# An antibody Fv against a DUF4926 domain-containing protein

The target is a DUF4926 domain-containing protein from Eubacteriales.

Target sequence: MYEELQVVKATKNLSDKVKMGCIGTILYVYFEEKRGYEVEFVNDDYETLDILTVGETDIEIVENNMR

Starting Fv, with VH and VL each numbered sequentially: VH: QVQLVQSGAEVKKPGSSVKVSCKASGGDFSGYAVGWVRQAPGQGLEWVGSVLPSLGITNYARKFQGRVTITADKSSNIAYMELTSLRFEDTAVYYCARGEGFILLASLKVIQHEMDVWGQGTTVTVSS VL: QSALTQPPSASGSPGQSVTISCTGTYNDIGRHNFVSWYQQHAGKVPKLMIFEVSKRASGVPDRFSGSKSGNTASLTVSGLQAEDEADYYCSSFDSSVRGLVFGGGTKLTVL

A model of the two together, with the target as the first chain:
């Protein structure tokens, strides 16, 4: 279960622009029978690749190795 | 219960500017976004732009980019929309409306995705 | 011109059900769940009825329901009553323009 502003990565290819491992940030959490997420996925230059609604299994938390 | 109270009707000439205010009464904006939606006579609803008053982050519809400025003074609970270089086609009722939103972090734009409390509307007439 | 397509009118008799469609693209209704519906009586301000596709706003009776399939959202009004006669607008987030878009509106007449 994820929260807004968490950094995640795609666990599979989610669109033509968002491939497995692509990094994104959760922008909004849908509170429904199935929890859903609005995620802004970015490239290495922090430019938006896509904005997608995804499910819990489509993403996973990026380990916090950063400061 | 929060109410949104807007400034009064305006009659303007082409090429001039208008600034419409929207005050939260009975509360504050409470972290909601405040959007501006217009409705020309006999026409539908058209989004102009939004602001997140807590952070001052905005977003404008492309049609209005360069002519509109939306601001908020969270200490007074007033949001403003200023539209410049007015044309006859800008004749409309201008509504403010608050609602839930989120921020596109890469571009720093607020996305207001619903509007649950609406102001009474401000009629702006552009006439020569 | 509207980004989302609605029929210009719809009608039904008291007690019947009516469905108003709102058709967009993959970039709005198709891949996001931010569809809202607004009711506007003549001369009045819009009122939020449905948000996030299917959630009813506070105080909205359960005879109003929302759904979507593919790129098309639907508002269904069951048990139609005279006071349901109004204009209805859909809206959605459109990620291709990074903004909010509205449908052109549907005038619902109760016969």

All structures here are computed, and every binding effect is a prediction rather than a measurement.

## 1. VL N33P, F34A and A57P

The predicted effect of VL N33P, F34A and A57P is favorable for binding. In CDR-L1, P33 gives up a backbone hydrogen bond to target Y30 but packs against both Y30 and T53. A34 keeps only Y30 of the phenylalanine's partners, leaving target Y28 and E38, while P57 makes no steady contact.

Elsewhere, VH F102 reaches target E38 and VH S107 gains hydrogen bonds to E40, although VL R31 loses its salt bridge to D50. A smaller, stiffer CDR-L1 may let CDR-H3 settle better. This variant becomes the reference.

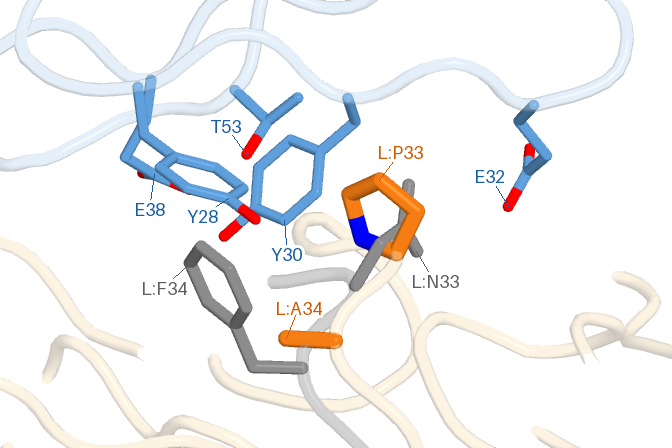
VL N33P and F34A near target Y28, Y30, E38 and T53, with old side chains gray, new ones orange and target residues blue. Dashes in these pictures mark polar contacts in a single prediction; some don't hold up in repeat predictions, and the text doesn't count them.

## 2. VH L104Y and VL H32R

Comparing VH L104Y plus VL H32R with the reference, the predicted advantage lies heavily with the reference. L104 normally packs on target I51, and H32 hydrogen-bonds to target E38 and T53. The variant has no reliable pose, perhaps because the larger side chains crowd these sites.

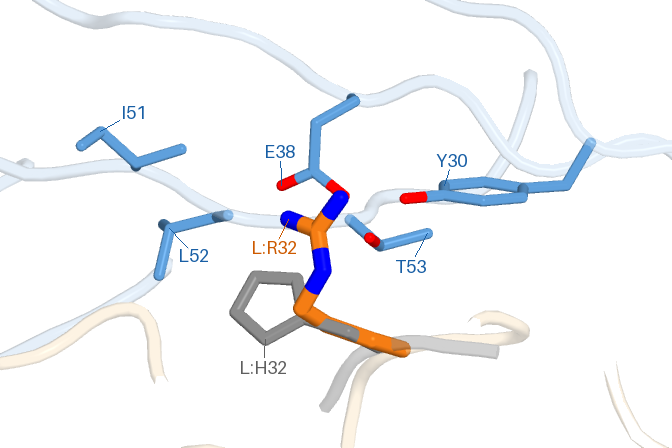
VL H32R overlaid on the reference pose, near target E38, L52 and T53.

## 3. VH A106G and VL R98D

Swapped into the reference, VH A106G and VL R98D are predicted to impair binding severely. Glycine removes the methyl against target Y46 and may loosen a backbone that hydrogen-bonds to E40. Aspartate replaces a long chain lying on target T48 and I51, adding negative charge near an acidic surface. No dependable pose emerges, and both are dropped.

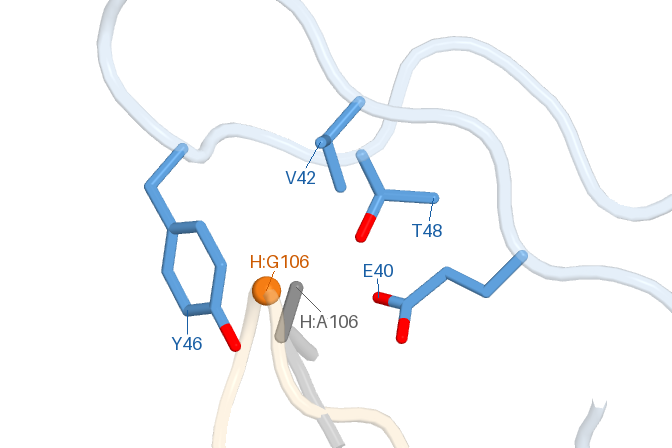
VH A106G near target E40, V42, Y46 and T48.

## 4. VH H113G, VH E114G and VL R98G

The computed outcome for VH H113G, VH E114G and VL R98G is a large loss against the reference. The glycines strip away H113's packing on target Y28 and R98's on T48 and I51; E114 has no steady target contact. Adjacent glycines could also slacken CDR-H3. The model cannot place this variant confidently.

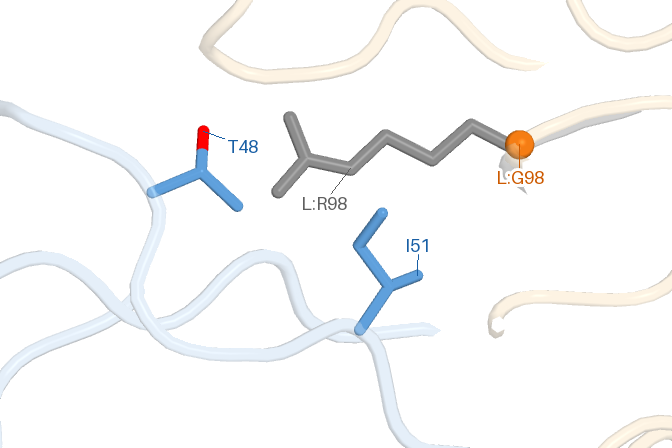
VL R98G overlaid on the reference pose, near target T48 and I51.

## 5. VL R31L and R98K

All told, the VL R31L and R98K variant is predicted to bind more strongly. L31 keeps the packing on target L52 but loses arginine's hydrogen bond to the T53 backbone. K98 lies on target T48 and I51 as arginine did, while VL A34 slips off Y30. Leucine plausibly suits its hydrophobic neighbor, though the contacts do not clearly explain the gain. This is the new reference.

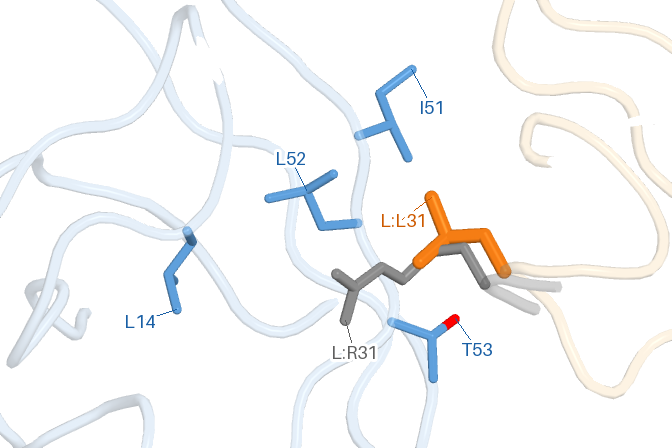
VL R31L near target L14, I51, L52 and T53.

## 6. VH A106S and VL S95G

Adding VH A106S and VL S95G should make predicted binding much weaker. The first puts a hydroxyl where a methyl rests on target E40 and Y46; the second removes a side chain touching target I51. Either could erode close packing, but with no trustworthy pose that remains an inference. The reference stands.

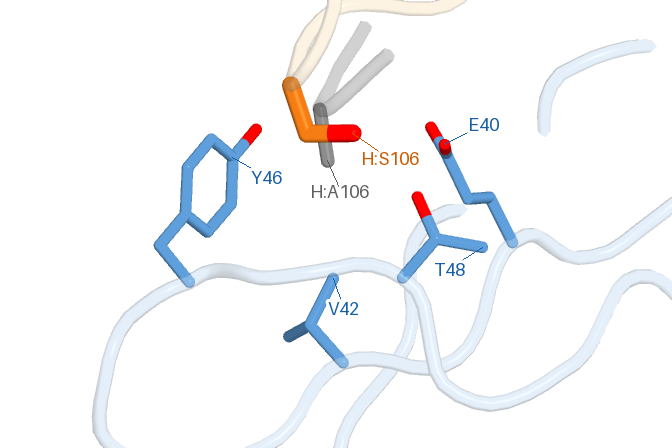
VH A106S overlaid on the reference pose, near target E40, V42 and Y46.

## 7. VL F93K and K98D

The modeled effect of VL F93K and K98D is strongly unfavorable. These CDR-L3 residues both cover target I51 in the reference, with F93 also against E38 and K98 against T48. The variant finds no convincing pose. Lysine might seem a partner for E38, but losing the ring and shortening residue 98 probably uncovers I51.

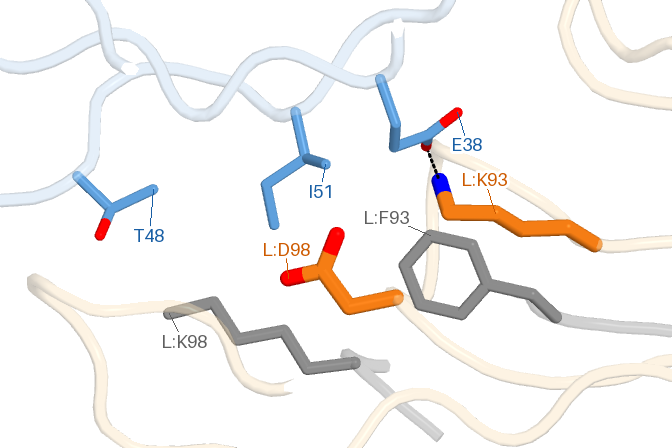
VL F93K and K98D near target E38, T48 and I51.

## 8. VL L31E and F93L

Between VL L31E plus F93L and the reference, the prediction favors the reference. E31 still packs on target L52 and adds a backbone hydrogen bond to T53. L93, however, leaves target I51 and only grazes Y30 and E38. Leucine seems unable to fill the ring's space, and the new negative charge may cost something too.

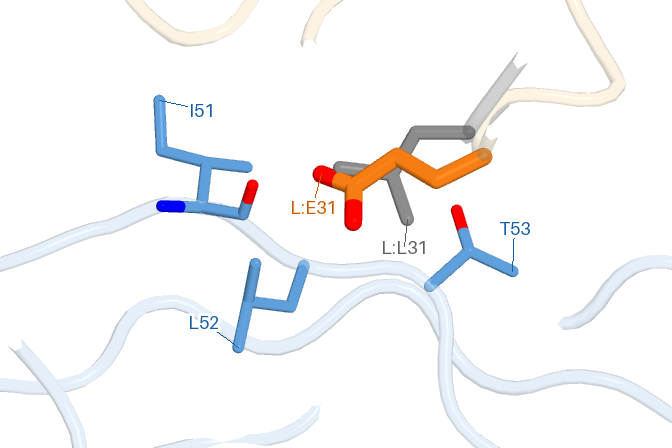
VL L31E near target I51, L52 and T53.

## 9. VH L105H and VL P33F

Introduced into the reference, VH L105H and VL P33F sharply impair predicted binding. L105 rests on target L27 while its backbone bonds to E40, and P33 fits against target Y30 and T53. A polar imidazole may suit L27 poorly, and phenylalanine trades proline's constraint for bulk. The binding mode is left unresolved.

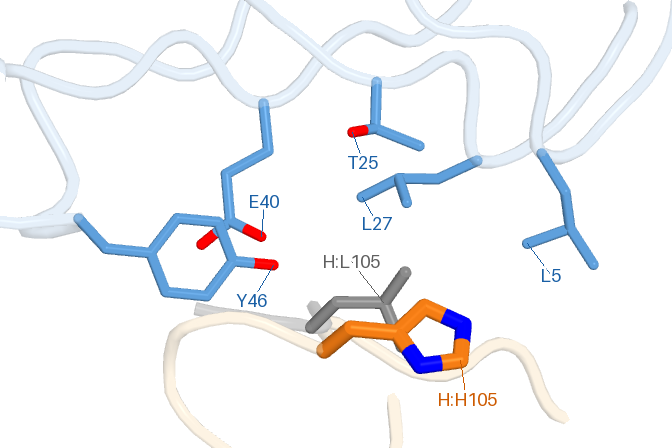
VH L105H overlaid on the reference pose, near target T25, L27 and E40.

## 10. VH F102A and L104T

Relative to the reference, the predicted outcome for VH F102A and L104T is a loss. A102 retains target L27 but loses Y28 and E38, and T104 keeps E40 while exchanging I51 for L27. VH H113 gains hydrogen bonds to target Y30 and E38, but VL H32 loses its own to E38. The new polar contacts apparently cannot repay the lost hydrophobic packing.

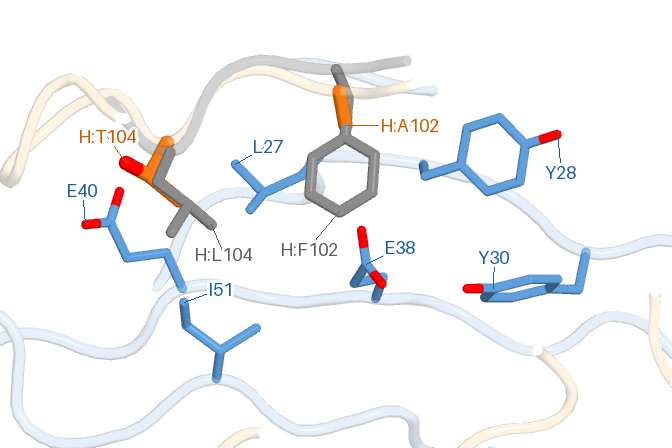
VH F102A and L104T near target L27, Y28, E38, E40 and I51.

## 11. VL P33V and F93E

Overall, the VL P33V and F93E variant is expected to bind far more weakly than the reference, and its placement is uncertain. Valine lacks the ring that proline sets against target Y30 and T53. Glutamate puts a carboxylate where F93 packs on target E38 and I51, which likely brings repulsion as well as poorer packing.

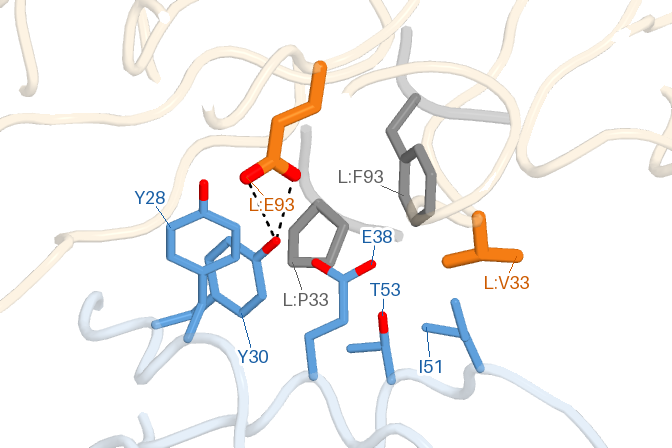
VL F93E and P33V near target Y30, E38, I51 and T53.

## 12. VH S107D and VL F93N

Adding VH S107D and VL F93N should leave modeled binding much weaker than the reference's. S107 hydrogen-bonds to target E40 and T48, and aspartate would confront E40 with a like charge instead of a donor. Asparagine at 93 again removes the aromatic cover from target I51. No well-defined complex results.

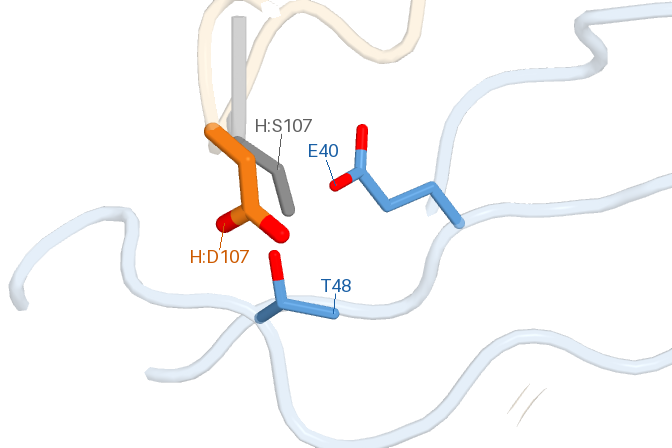
VH S107D overlaid on the reference pose, near target E40 and T48.

## 13. VH A106D and VL H32N

The predicted effect of VH A106D and VL H32N is highly unfavorable, so the reference stays. Aspartate brings charge to the snug site against target E40 and Y46. Asparagine can hydrogen-bond, but may not reproduce histidine's bonds to target E38 and T53 together with its packing on I51 and L52. There is no reliable pose to check.

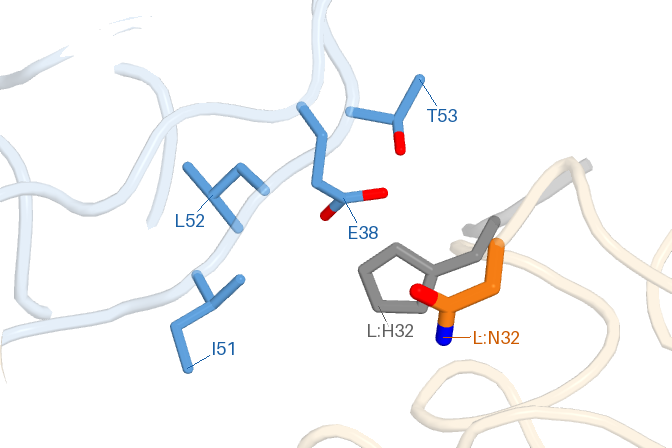
VL H32N overlaid on the reference pose, near target E38, I51, L52 and T53.

## 14. VH L105A, VH S107I and VL S54A

Set against VH L105A, VH S107I and VL S54A, the reference has a large computed advantage. Alanine shortens the side chain on target L27, and isoleucine removes the hydroxyl serving target E40 and T48. S54 only brushes target E32, so the CDR-H3 mutations are the likelier reason that no stable pose is found.

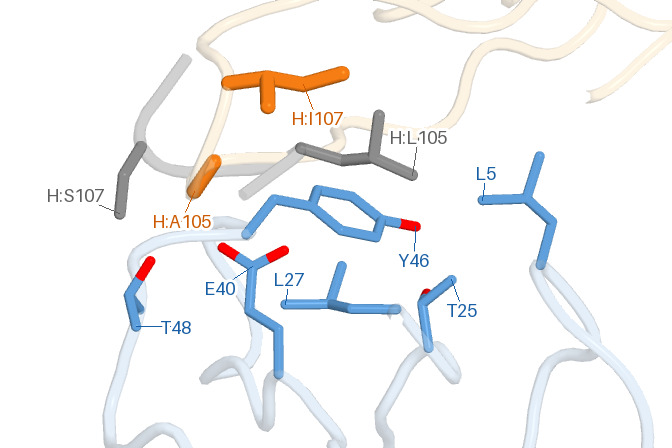
VH L105A and S107I near target L27, E40, Y46 and T48.

## 15. VH G101S and I103V

Swapped into the reference, VH G101S and I103V boost predicted binding. Residue 101 has no steady target contact before or after, and residue 103 merely skims target L27 in both forms. The contacts do not explain the gain, though replacing glycine might steady CDR-H3. Both mutations carry forward in the new reference.

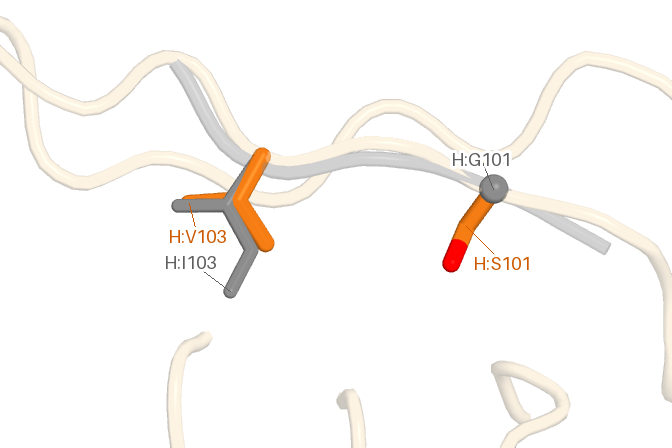
VH I103V and G101S, with no target residue close enough to draw.

## 16. VH V103I and VL P33N

The predicted outcome for VH V103I and VL P33N, both reversions, is a loss against the reference. I103 still only grazes target L27, while N33 keeps Y30 but leaves T53. Despite some new contacts elsewhere, VH S107 loses its hydrogen bonds to target E40 and T48. Those to E40 first appeared alongside P33, suggesting that proline helps seat the Fv, though residue 103 may contribute.

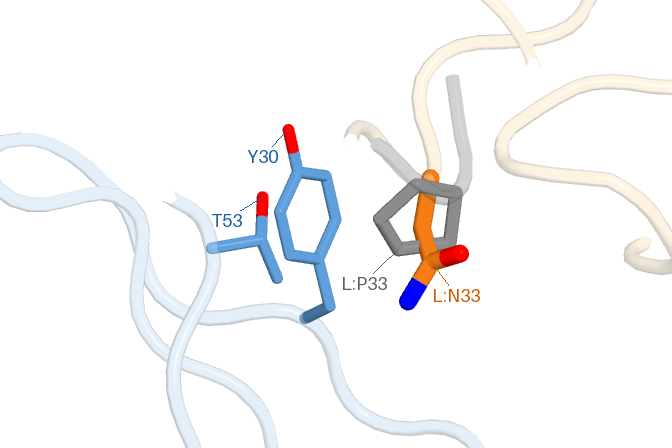
VL P33N near target Y30 and T53.

## 17. VH S107H and VL P33W

Taken together, VH S107H and VL P33W give a variant predicted to bind far more weakly than the reference. W33 keeps target Y30 and T53 and even reaches E32. H107 retains a hydrogen bond to target T48 but loses those to E40, and VH A106 comes off Y46. The wider reach of tryptophan appears not to offset a disturbed CDR-H3.

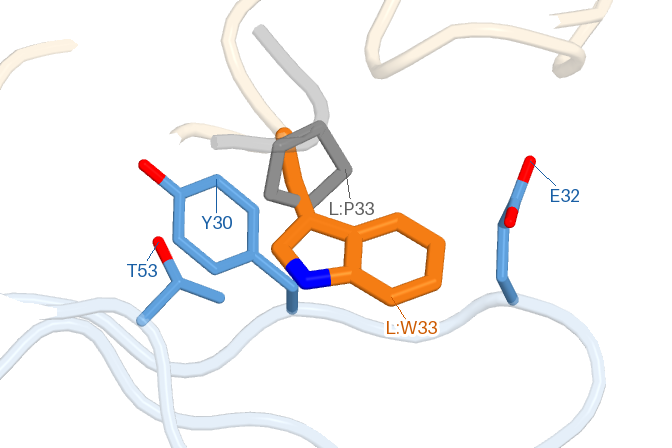
VL P33W near target Y30, E32 and T53.

## 18. VH V103Y, VH L104V and VL P33S

Adding VH V103Y, VH L104V and VL P33S should make predicted binding much weaker. Tyrosine adds bulk at the margin of target L27, valine shortens the reach toward I51, and serine gives up proline's fit against Y30 and T53. The pose becomes too uncertain to apportion the effect, and the reference is kept.

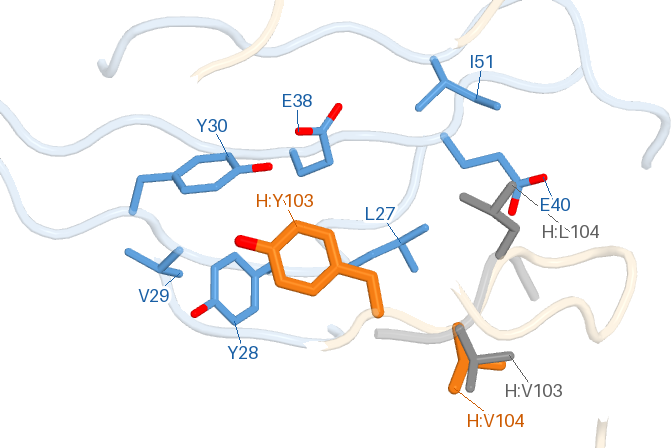
VH V103Y and L104V overlaid on the reference pose, near target L27, Y28, E40 and I51.

## What this target wants from a binder

The best design is variant 15, carrying VH G101S and I103V with VL R31L, N33P, F34A, A57P and R98K. It is predicted to bind far better than the starting Fv, with moderate confidence in the modeled interface.

Final sequence: VH: QVQLVQSGAEVKKPGSSVKVSCKASGGDFSGYAVGWVRQAPGQGLEWVGSVLPSLGITNYARKFQGRVTITADKSSNIAYMELTSLRFEDTAVYYCARGESFVLLASLKVIQHEMDVWGQGTTVTVSS VL: QSALTQPPSASGSPGQSVTISCTGTYNDIGLHPAVSWYQQHAGKVPKLMIFEVSKRPSGVPDRFSGSKSGNTASLTVSGLQAEDEADYYCSSFDSSVKGLVFGGGTKLTVL

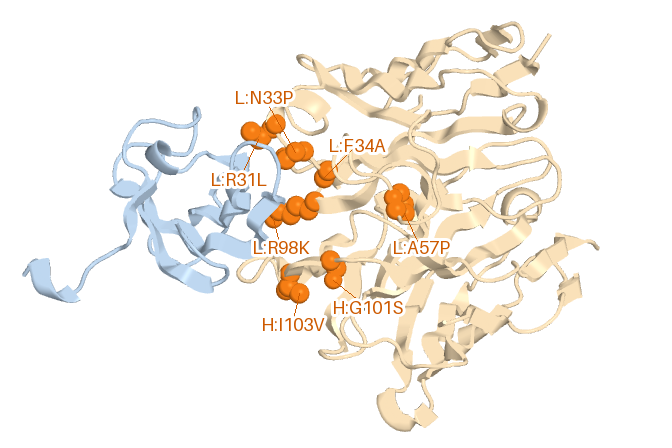
The final complex, with the target pale blue, the binder pale orange and side chains that differ from the start as orange spheres.

Every variant combines mutations, so individual preferences are inferred. In CDR-H3, the predictions favor hydrophobic packing on the target's strands: aromatic VH F102 on L27, Y28 and E38, with leucines at VH 104 and 105 on I51 and L27. The backbone of VH 105–107 hydrogen-bonds to target E40, apparently best with a small nonpolar A106 against Y46 and a small hydroxyl, S107, serving E40 and T48.

In VL, they favor leucine at 31 on target L52, histidine at 32 bonding to E38 and T53, and compact P33 and A34 against Y30. Target I51 is best covered by aromatic VL F93, with S95 and a long basic side chain at 98. VH H113 and VL E52 hold target Y28 throughout the start and finish.

The predictions argue against new carboxylates near this acidic face, glycine at contact positions, trimming the hydrophobic anchors, and bulk at VH 107 or VL 33.